Nanobody variants against the FdxN element excision controlling factor protein

The starting design is a 119-residue nanobody that sets all three CDR loops against a mostly helical face of its target, the bacterial FdxN element excision controlling factor protein. All structures and binding outcomes described here are computed predictions, not measurements.

Target sequence: MIKNNKMEKLERYRTCIKQLLTDYASLSPSDGEAETELVFDTDRDHYQVVYTGWKNRKPMYGCVLHLDIKGEKIWIQHDGTEIGIADELVKLGVPKSDIVLAFHEPLIRWYTGFAVG

Starting design: DVQLVESGGGLVQAGGSLRLSCAASGFTFSNWSMYWGRQAPGKGREWVSGIKYFRGTTYYADSVKGRFTISRDNAKNTLYLQMNNLKPEDTALYYCARPIIGNLKSYYWGQGTQVTVSS

Backbone model:
Amino acid sequence: MIKNNKMEKLERYRTCIKQLLTDYASLSPSDGEAETELVFDTDRDHYQVVYTGWKNRKPMYGCVLHLDIKGEKIWIQHDGTEIGIADELVKLGVPKSDIVLAFHEPLIRWYTGFAVG
Amino acid sequence: DVQLVESGGGLVQAGGSLRLSCAASGFTFSNWSMYWGRQAPGKGREWVSGIKYFRGTTYYADSVKGRFTISRDNAKNTLYLQMNNLKPEDTALYYCARPIIGNLKSYYWGQGTQVTVSS
């Protein structure tokens, strides 16, 4: 019973992450030169949005978003969005206490209102 | 199951207005960005407008900017497209769309509603 509740929470978080990253990367008027890709490893709980392509004769590669599930919490390892992905997770029903802003050093996390670890 | 049902299409004279609706069911509407697309006879499907679920940010194809307004009513699970100053080139089958988790190349689409603009 306790294991089933933990697994249901983890599956809800996986769905929230995949939905959010898919929605963020979803169709919008294109700039024409870069592509956005979803990289979902549901077995190890690593989730990314990356961009690839070429612009001005230079290769374009970067991680827009990288989220992990660790210790029953969502760790935002990288957030290259202007809107801040943590608030979007809260909107989808993830409590702030289960979101770690991992791109901040641990001491800074105390002032964010989100989980420290 | 995801269901999207468009309505509000019809025949209208150039310069006229129509308001399209998309009734959504089978998912938590307020948690999803929503989009309008269209397909004119003999042409490929074209994106028209979108509205993000968070903060309500909207965007528009250049061909419709200033004439079309996308909106949503989360309490009614309904997406809207207000179309003003309609032109004959706006004649198309209009679809609302929702993203498919993990798939950036395909969407859930409704059956569409026909808009015909006479000159």

Residues are numbered sequentially along each chain, not by an antibody scheme. In CDR1, N31 and W32 meet target Q19, S33 hydrogen-bonds to target D23, and Y35 joins framework W47 against target L27. In CDR2, Y53 lies among target L20, E88, K91 and L92, flanked by binder K52 and F54. CDR3 runs from target K18 to S26 and reaches strand residue L38. Each round mutates the best binder so far, called the reference, and is compared with it.

In round 1, N31->M + G102->L greatly decreases the binder's predicted affinity for the target. In the reference, binder N31 and G102 make backbone hydrogen bonds to target Q19 and T22, respectively. The variant cannot be placed reliably. Leucine may crowd a spot where glycine lets the loop come close, but the two mutations are not separated.

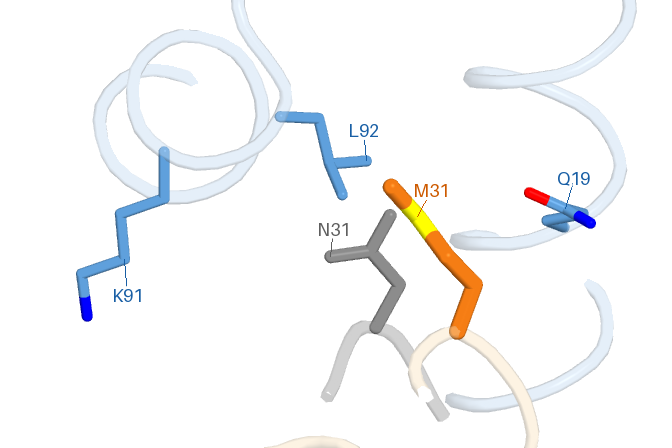
Binder N31->M beside target Q19, K91 and L92, with the old side chain gray, the new one orange and target residues blue. Throughout, dashed lines are the polar contacts of just the one model drawn; some don't hold up in repeat predictions, and the text doesn't count them.

In round 2, I101->F should sharply lower affinity, according to the modelling. Binder I101 rests against target K18 and Q19, probably along the nonpolar stretches of their side chains. With phenylalanine, no dependable arrangement emerges. A rigid ring may fit this helix surface less well than a compact aliphatic group.

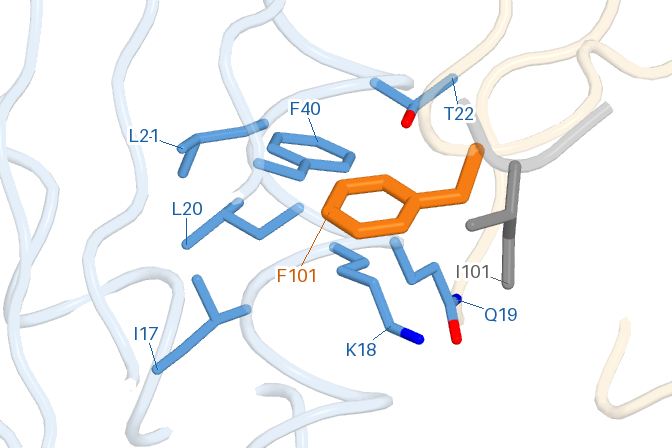
Binder I101->F, overlaid on the reference pose, near target K18, Q19 and T22.

For round 3, S33->T + I101->F, predicted binding deteriorates severely. Binder S33 hydrogen-bonds to target D23 in the reference, whereas the variant's position is uncertain. Threonine retains a hydroxyl but does not rescue the phenylalanine, which is damaging enough alone to hide any cost at position 33.

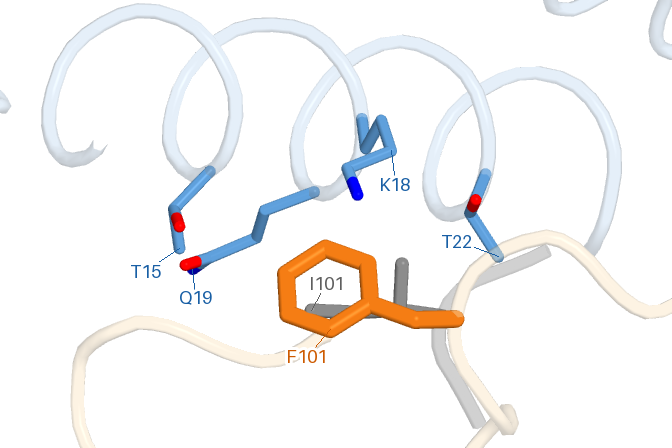
Binder I101->F beside target T15, K18, Q19 and T22.

The round 4 variant, Y59->F + I101->T + Y107->D, is modelled as a badly compromised binder. Binder Y59 has no steady partner in the reference, and Y107 only grazes target S26 and L27. Threonine offers target K18 and Q19 less nonpolar surface than isoleucine, while aspartate adds a charge at the interface edge. Either could matter, but there is no trustworthy complex to inspect.

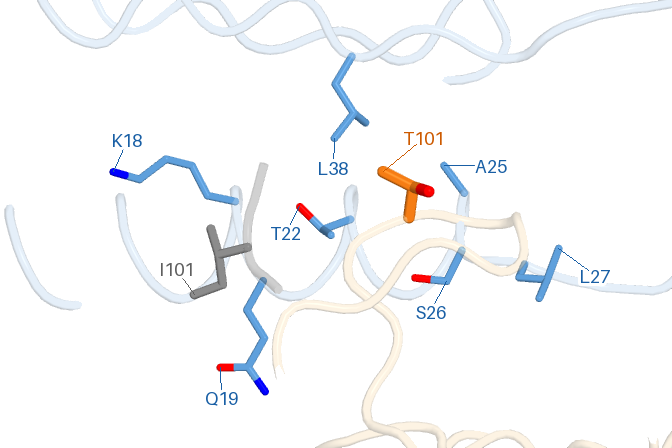
Binder I101->T, overlaid on the reference pose, with target residues including K18, Q19 and T22.

In round 5, N31->F + W32->Q + Y35->F is expected to make the binder inferior to the reference. The original CDR1 residues together cover target Q19, L27 and L92, and their replacements cannot be located with confidence. Losing the broad tryptophan surface against target Q19 is one plausible cost among several.

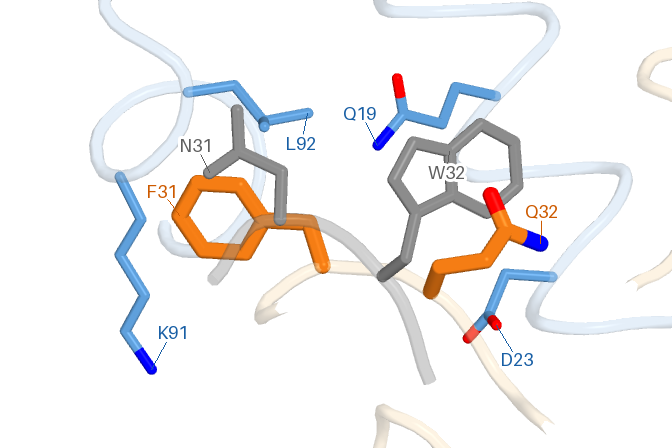
Binder N31->F + W32->Q beside target Q19, D23, K91 and L92.

In round 6, I101->H strongly decreases predicted affinity. The isoleucine contact with target K18 and Q19 gives way to an unresolved binding mode. Histidine is smaller and more polar than phenylalanine yet fares similarly, suggesting that a flat ring suits this position poorly whatever its polarity.

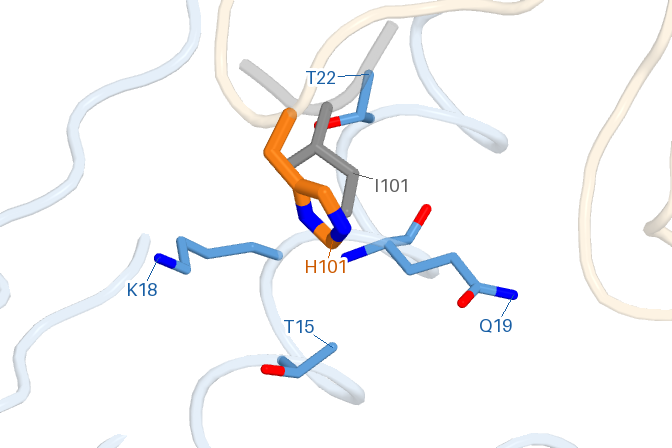
Binder I101->H beside target T15, K18, Q19 and T22.

In silico, round 7's N31->F + W32->F + Y53->P should lower affinity substantially. Binder N31 and W32 normally engage target Q19, while Y53 spans two helices, from target L20 to E88, K91 and L92. Proline removes that bridging ring and constrains the backbone. This may contribute, although the variant yields no reliable contacts to check.

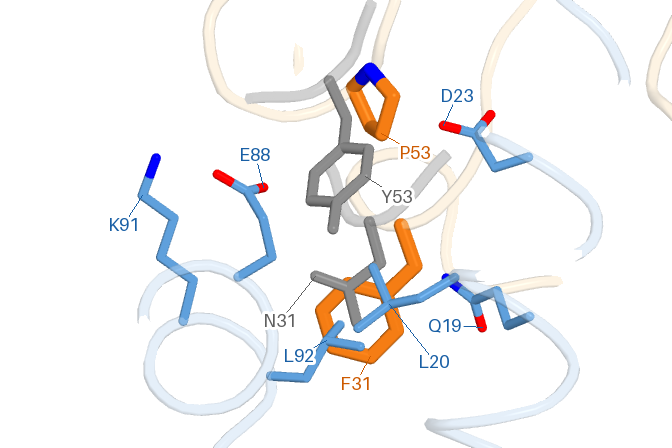
Binder N31->F + Y53->P beside target Q19, L20, E88, K91 and L92.

For round 8, Y35->I, predicted binding improves, and the variant becomes the reference. Both side chains touch target L27, a natural partner for aliphatic isoleucine. Elsewhere, binder S30 and N31 gain hydrogen bonds to target K91, and binder S33 reaches target L27. Binder W47 leaves target L27, Y53 leaves target L20, and K52 loses its bond to the target D23 backbone. The smaller residue seems to let the loops settle differently.

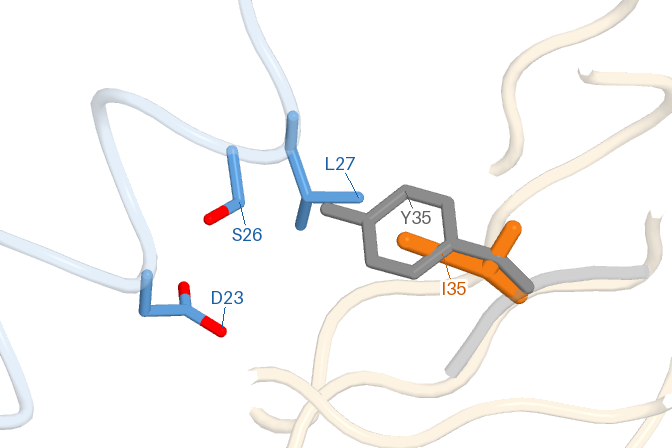
Binder Y35->I beside target D23, S26 and L27.

In round 9, S33->Y + Y53->V + Y59->F behaves as a much weaker binder in the predictions. In the reference, binder S33 and Y53 hydrogen-bond to target D23 and E88, respectively, and Y59 brushes target L27. The variant has no convincing placement. Tyrosine may be too large for the serine's space, and valine too short to replace the ring at 53.

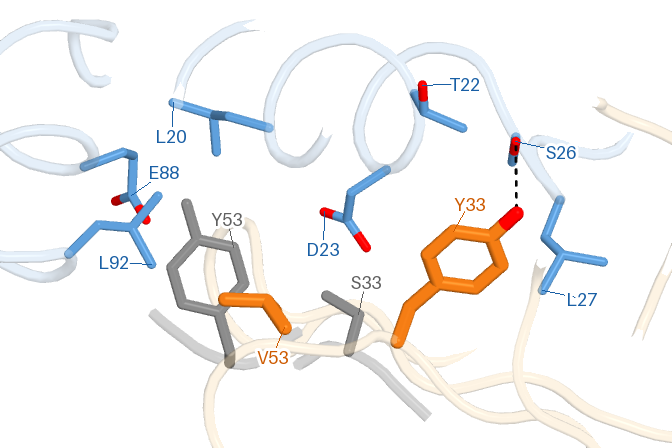
Binder S33->Y + Y53->V beside target L20, D23, L27, E88 and L92.

In round 10, Y53->F + L104->P is predicted to make the binder superior to the reference, and both mutations are carried forward. Binder F53 gives up the hydrogen bond to target E88 and contact with D23, but reaches nonpolar L20. Binder P104 keeps the leucine's contacts with target A25 and L38 and adds a backbone hydrogen bond to S26. Binder F54 and Y107 also gain contact with target I83 and S26, respectively. Proline may steady CDR3 in a useful shape, though neither mutation is isolated here.

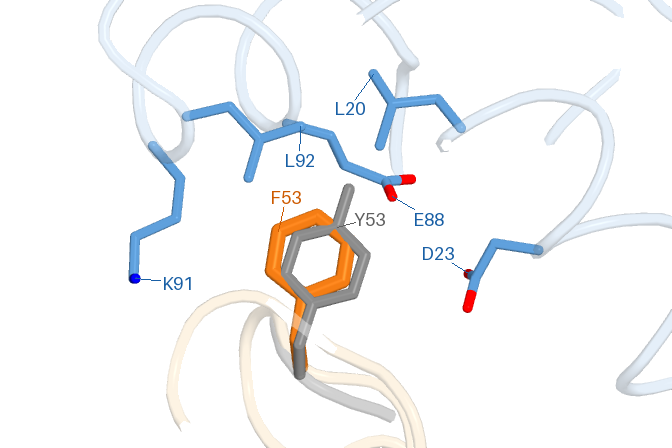
Binder Y53->F beside target L20, D23, E88, K91 and L92.

In round 11, I35->H + F53->Y + I100->T increases predicted affinity, giving a new reference. Binder I35 by now only skims target L27, whereas H35 lies against both S26 and L27. The restored binder Y53 hydrogen-bonds to target E88 again, and position 100 stays marginal at target T22. Binder P104 gains packing against target S26, while binder S33, F54 and P99 lose contact with target L27, I83 and S26, respectively. Histidine's modest polar ring may suit the mixed serine and leucine surface, but its share of the gain is unknown.

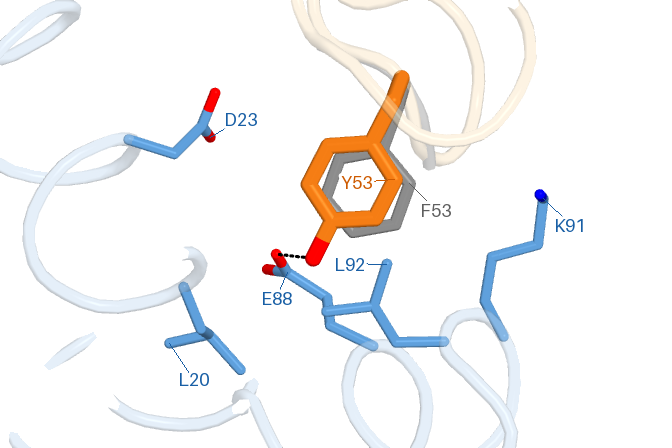
Binder F53->Y beside target L20, D23, E88, K91 and L92.

In round 12, N31->H + H35->Y + T100->I should, by computation, lower affinity greatly. Binder H31 keeps the contacts with target Q19 and L92, but neither it nor S30 hydrogen-bonds to target K91. Binder Y35 touches target L27 without S26, although P104 gains a backbone bond to that serine. The K91 bonds first appeared when tyrosine left position 35, so its return is as plausible a cause as the mutation at 31.

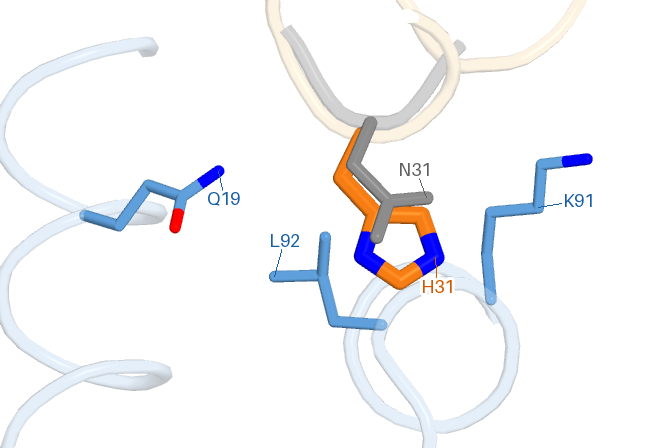
Binder N31->H beside target Q19, K91 and L92.

For round 13, Y53->F, predicted binding is essentially unchanged, and the reference keeps its tyrosine. Phenylalanine loses the hydrogen bond to target E88 but still lies against D23, E88, K91 and L92, and adds L20. The ring therefore appears to matter more than the hydroxyl. This also hints that the gains in rounds 10 and 11 come from the accompanying mutations, although the backgrounds differ.

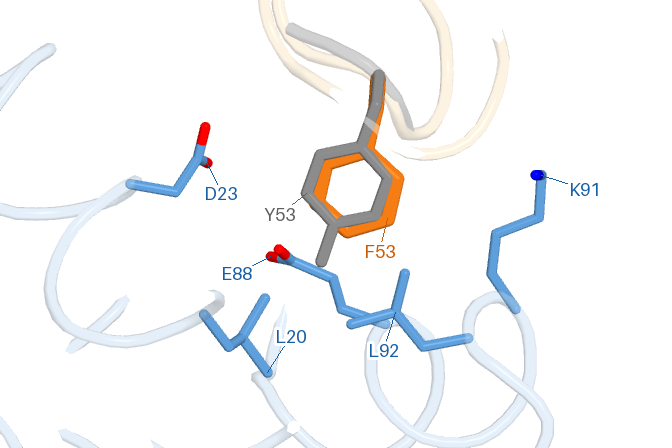
Binder Y53->F among target L20, D23, E88, K91 and L92.

The round 14 variant, W32->F + H35->Y + F54->V, is modelled as a severely weakened binder. In the reference, binder W32 covers target Q19, H35 meets target S26 and L27, and F54 lies over target D87, E88 and K91. No credible complex is obtained for the variant. Shrinking two aromatic residues while enlarging position 35 could disturb the fit in several places.

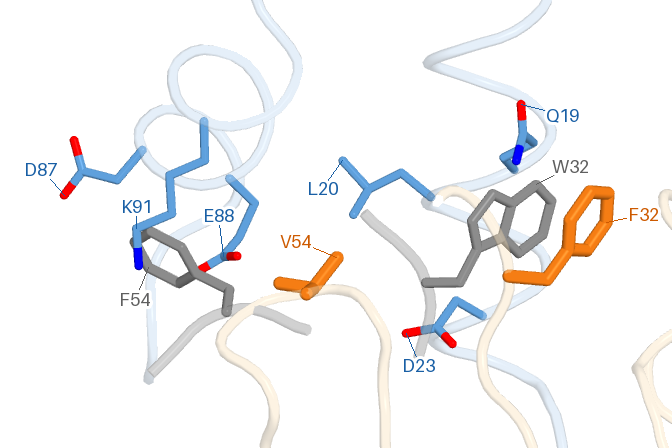
Binder W32->F + F54->V beside target Q19, D87, E88 and K91.

In round 15, I101->M + N103->S is expected to leave the binder inferior to the reference. Binder M101 retains contact with target K18 and Q19, S103 is as peripheral to target T22 and L38 as the asparagine, and P99 gains contact with target S26. These contacts do not explain the decline. Methionine's greater flexibility is one possible cost.

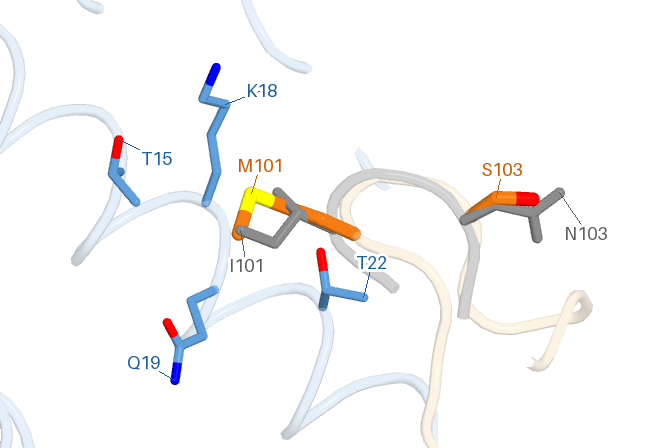
Binder I101->M + N103->S beside target T15, K18, Q19 and T22.

In round 16, N31->Y + Y53->R + F54->Q steeply decreases predicted affinity. Binder R53 forms salt bridges with target D23 and E88, but binder K52 loses its own bridges to the same acids. Binder Q54 finds no lasting partner, and positions 30 and 31 lose their hydrogen bonds to target K91. Binder S33 gains interactions with target D23, S26 and L27. Arginine apparently just takes over existing charge pairs, while the aromatic packing of CDR2 is lost.

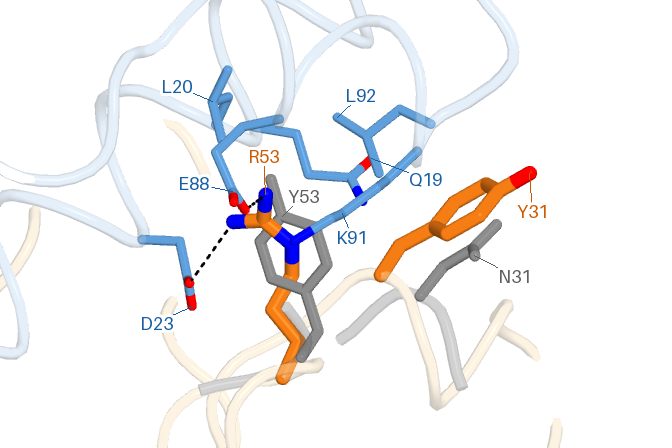
Binder N31->Y + Y53->R beside target Q19, D23, E88, K91 and L92.

In silico, round 17's F54->H should lower affinity sharply. Phenylalanine covers target D87, E88 and K91, whereas histidine touches only K91. The hydrogen bonds from binder S30 and N31 to target K91 disappear, as does the salt bridge from binder K52 to target E88. New contacts elsewhere with target L20, D23 and S26 do not compensate. A larger, nonpolar ring seems to hold the binder against this helix and support the polar bonds nearby.

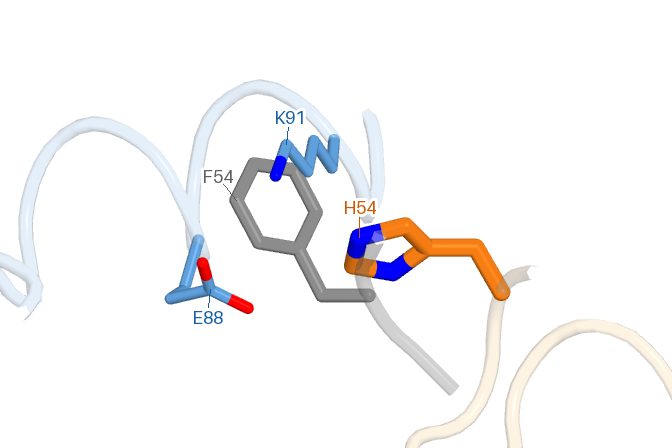
Binder F54->H beside target E88 and K91, with the reference binder overlaid on the variant's pose.

For round 18, G102->V, predicted binding deteriorates. Glycine's backbone hydrogen bond to target T22 is lost, and valine makes only glancing contact with T22 and L38. Binder I101 takes up a backbone bond to target T22, and binder P104 also moves against it. The loop appears to shift to accommodate the branched side chain, at some cost.

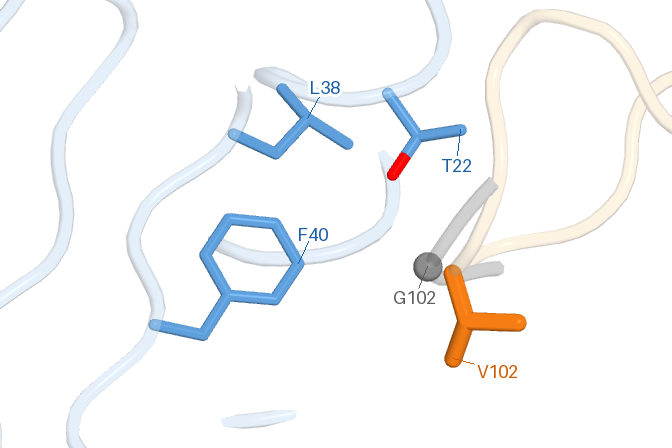
Binder G102->V beside target T22, L38 and F40.

In round 19, S30->Y + Y53->N + G102->E behaves as a far poorer binder in the predictions. The original residues hydrogen-bond to target K91, E88 and T22, respectively, and the variant cannot be positioned with any certainty. Removing the ring at 53 and adding a side chain at 102 both echo earlier losses, although no single mutation can be blamed.

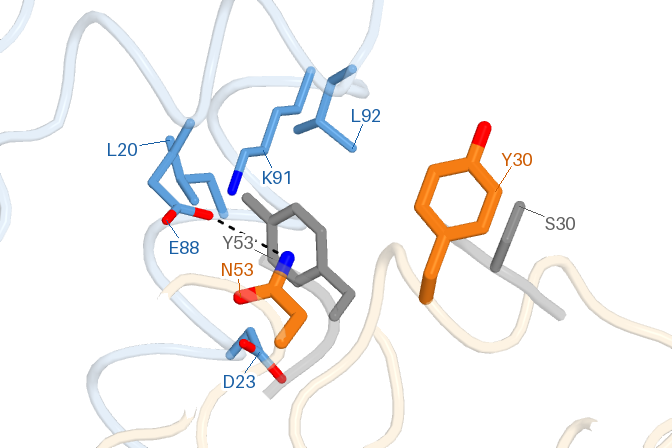
Binder S30->Y + Y53->N beside target L20, D23, E88, K91 and L92.

The best design overall is the round 11 variant, which differs from the start by Y35->H + I100->T + L104->P. Its predicted binding is far better than that of the starting design, and its interface is modelled with moderate confidence.

Final design: DVQLVESGGGLVQAGGSLRLSCAASGFTFSNWSMHWGRQAPGKGREWVSGIKYFRGTTYYADSVKGRFTISRDNAKNTLYLQMNNLKPEDTALYYCARPTIGNPKSYYWGQGTQVTVSS

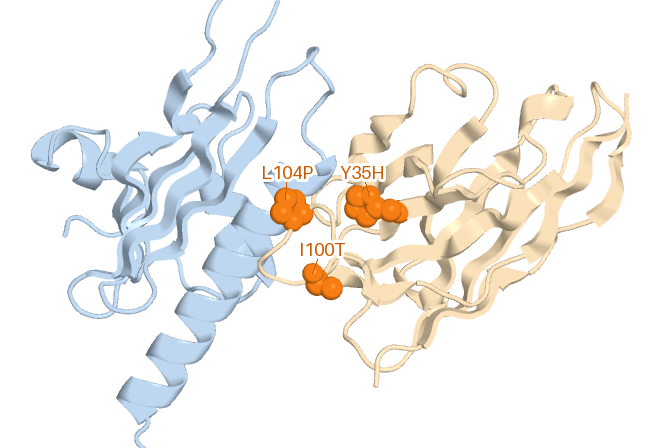
The whole final complex, with the target pale blue, the binder pale orange and the side chains that differ from the start as orange spheres.

For this target, the predictions favor a binder that spans the helical segments around target D23 and E88 with an aromatic pair in CDR2. Binder position 53 takes tyrosine or phenylalanine about equally well, while 54 strongly prefers phenylalanine to histidine. Around these rings, the best design pairs binder K52 with target D23 and E88, S33 with target D23, S30 and N31 with target K91, and W32 with target Q19. None of these surrounding positions is varied alone, so their individual needs are less certain.

Near target S26 and L27, the predictions favor a side chain smaller than tyrosine at binder position 35, such as isoleucine or histidine. In CDR3 they favor isoleucine at 101 against target K18 and Q19, and glycine at 102 for a close backbone approach to target T22. Binder P104, against target A25, S26 and L38, and the peripheral T100 belong to improved combinations without being tested separately. The mutations to avoid are rings at 101, added bulk at 102 and replacement of the CDR2 aromatics with small or polar residues, even in a variant that shows new salt bridges.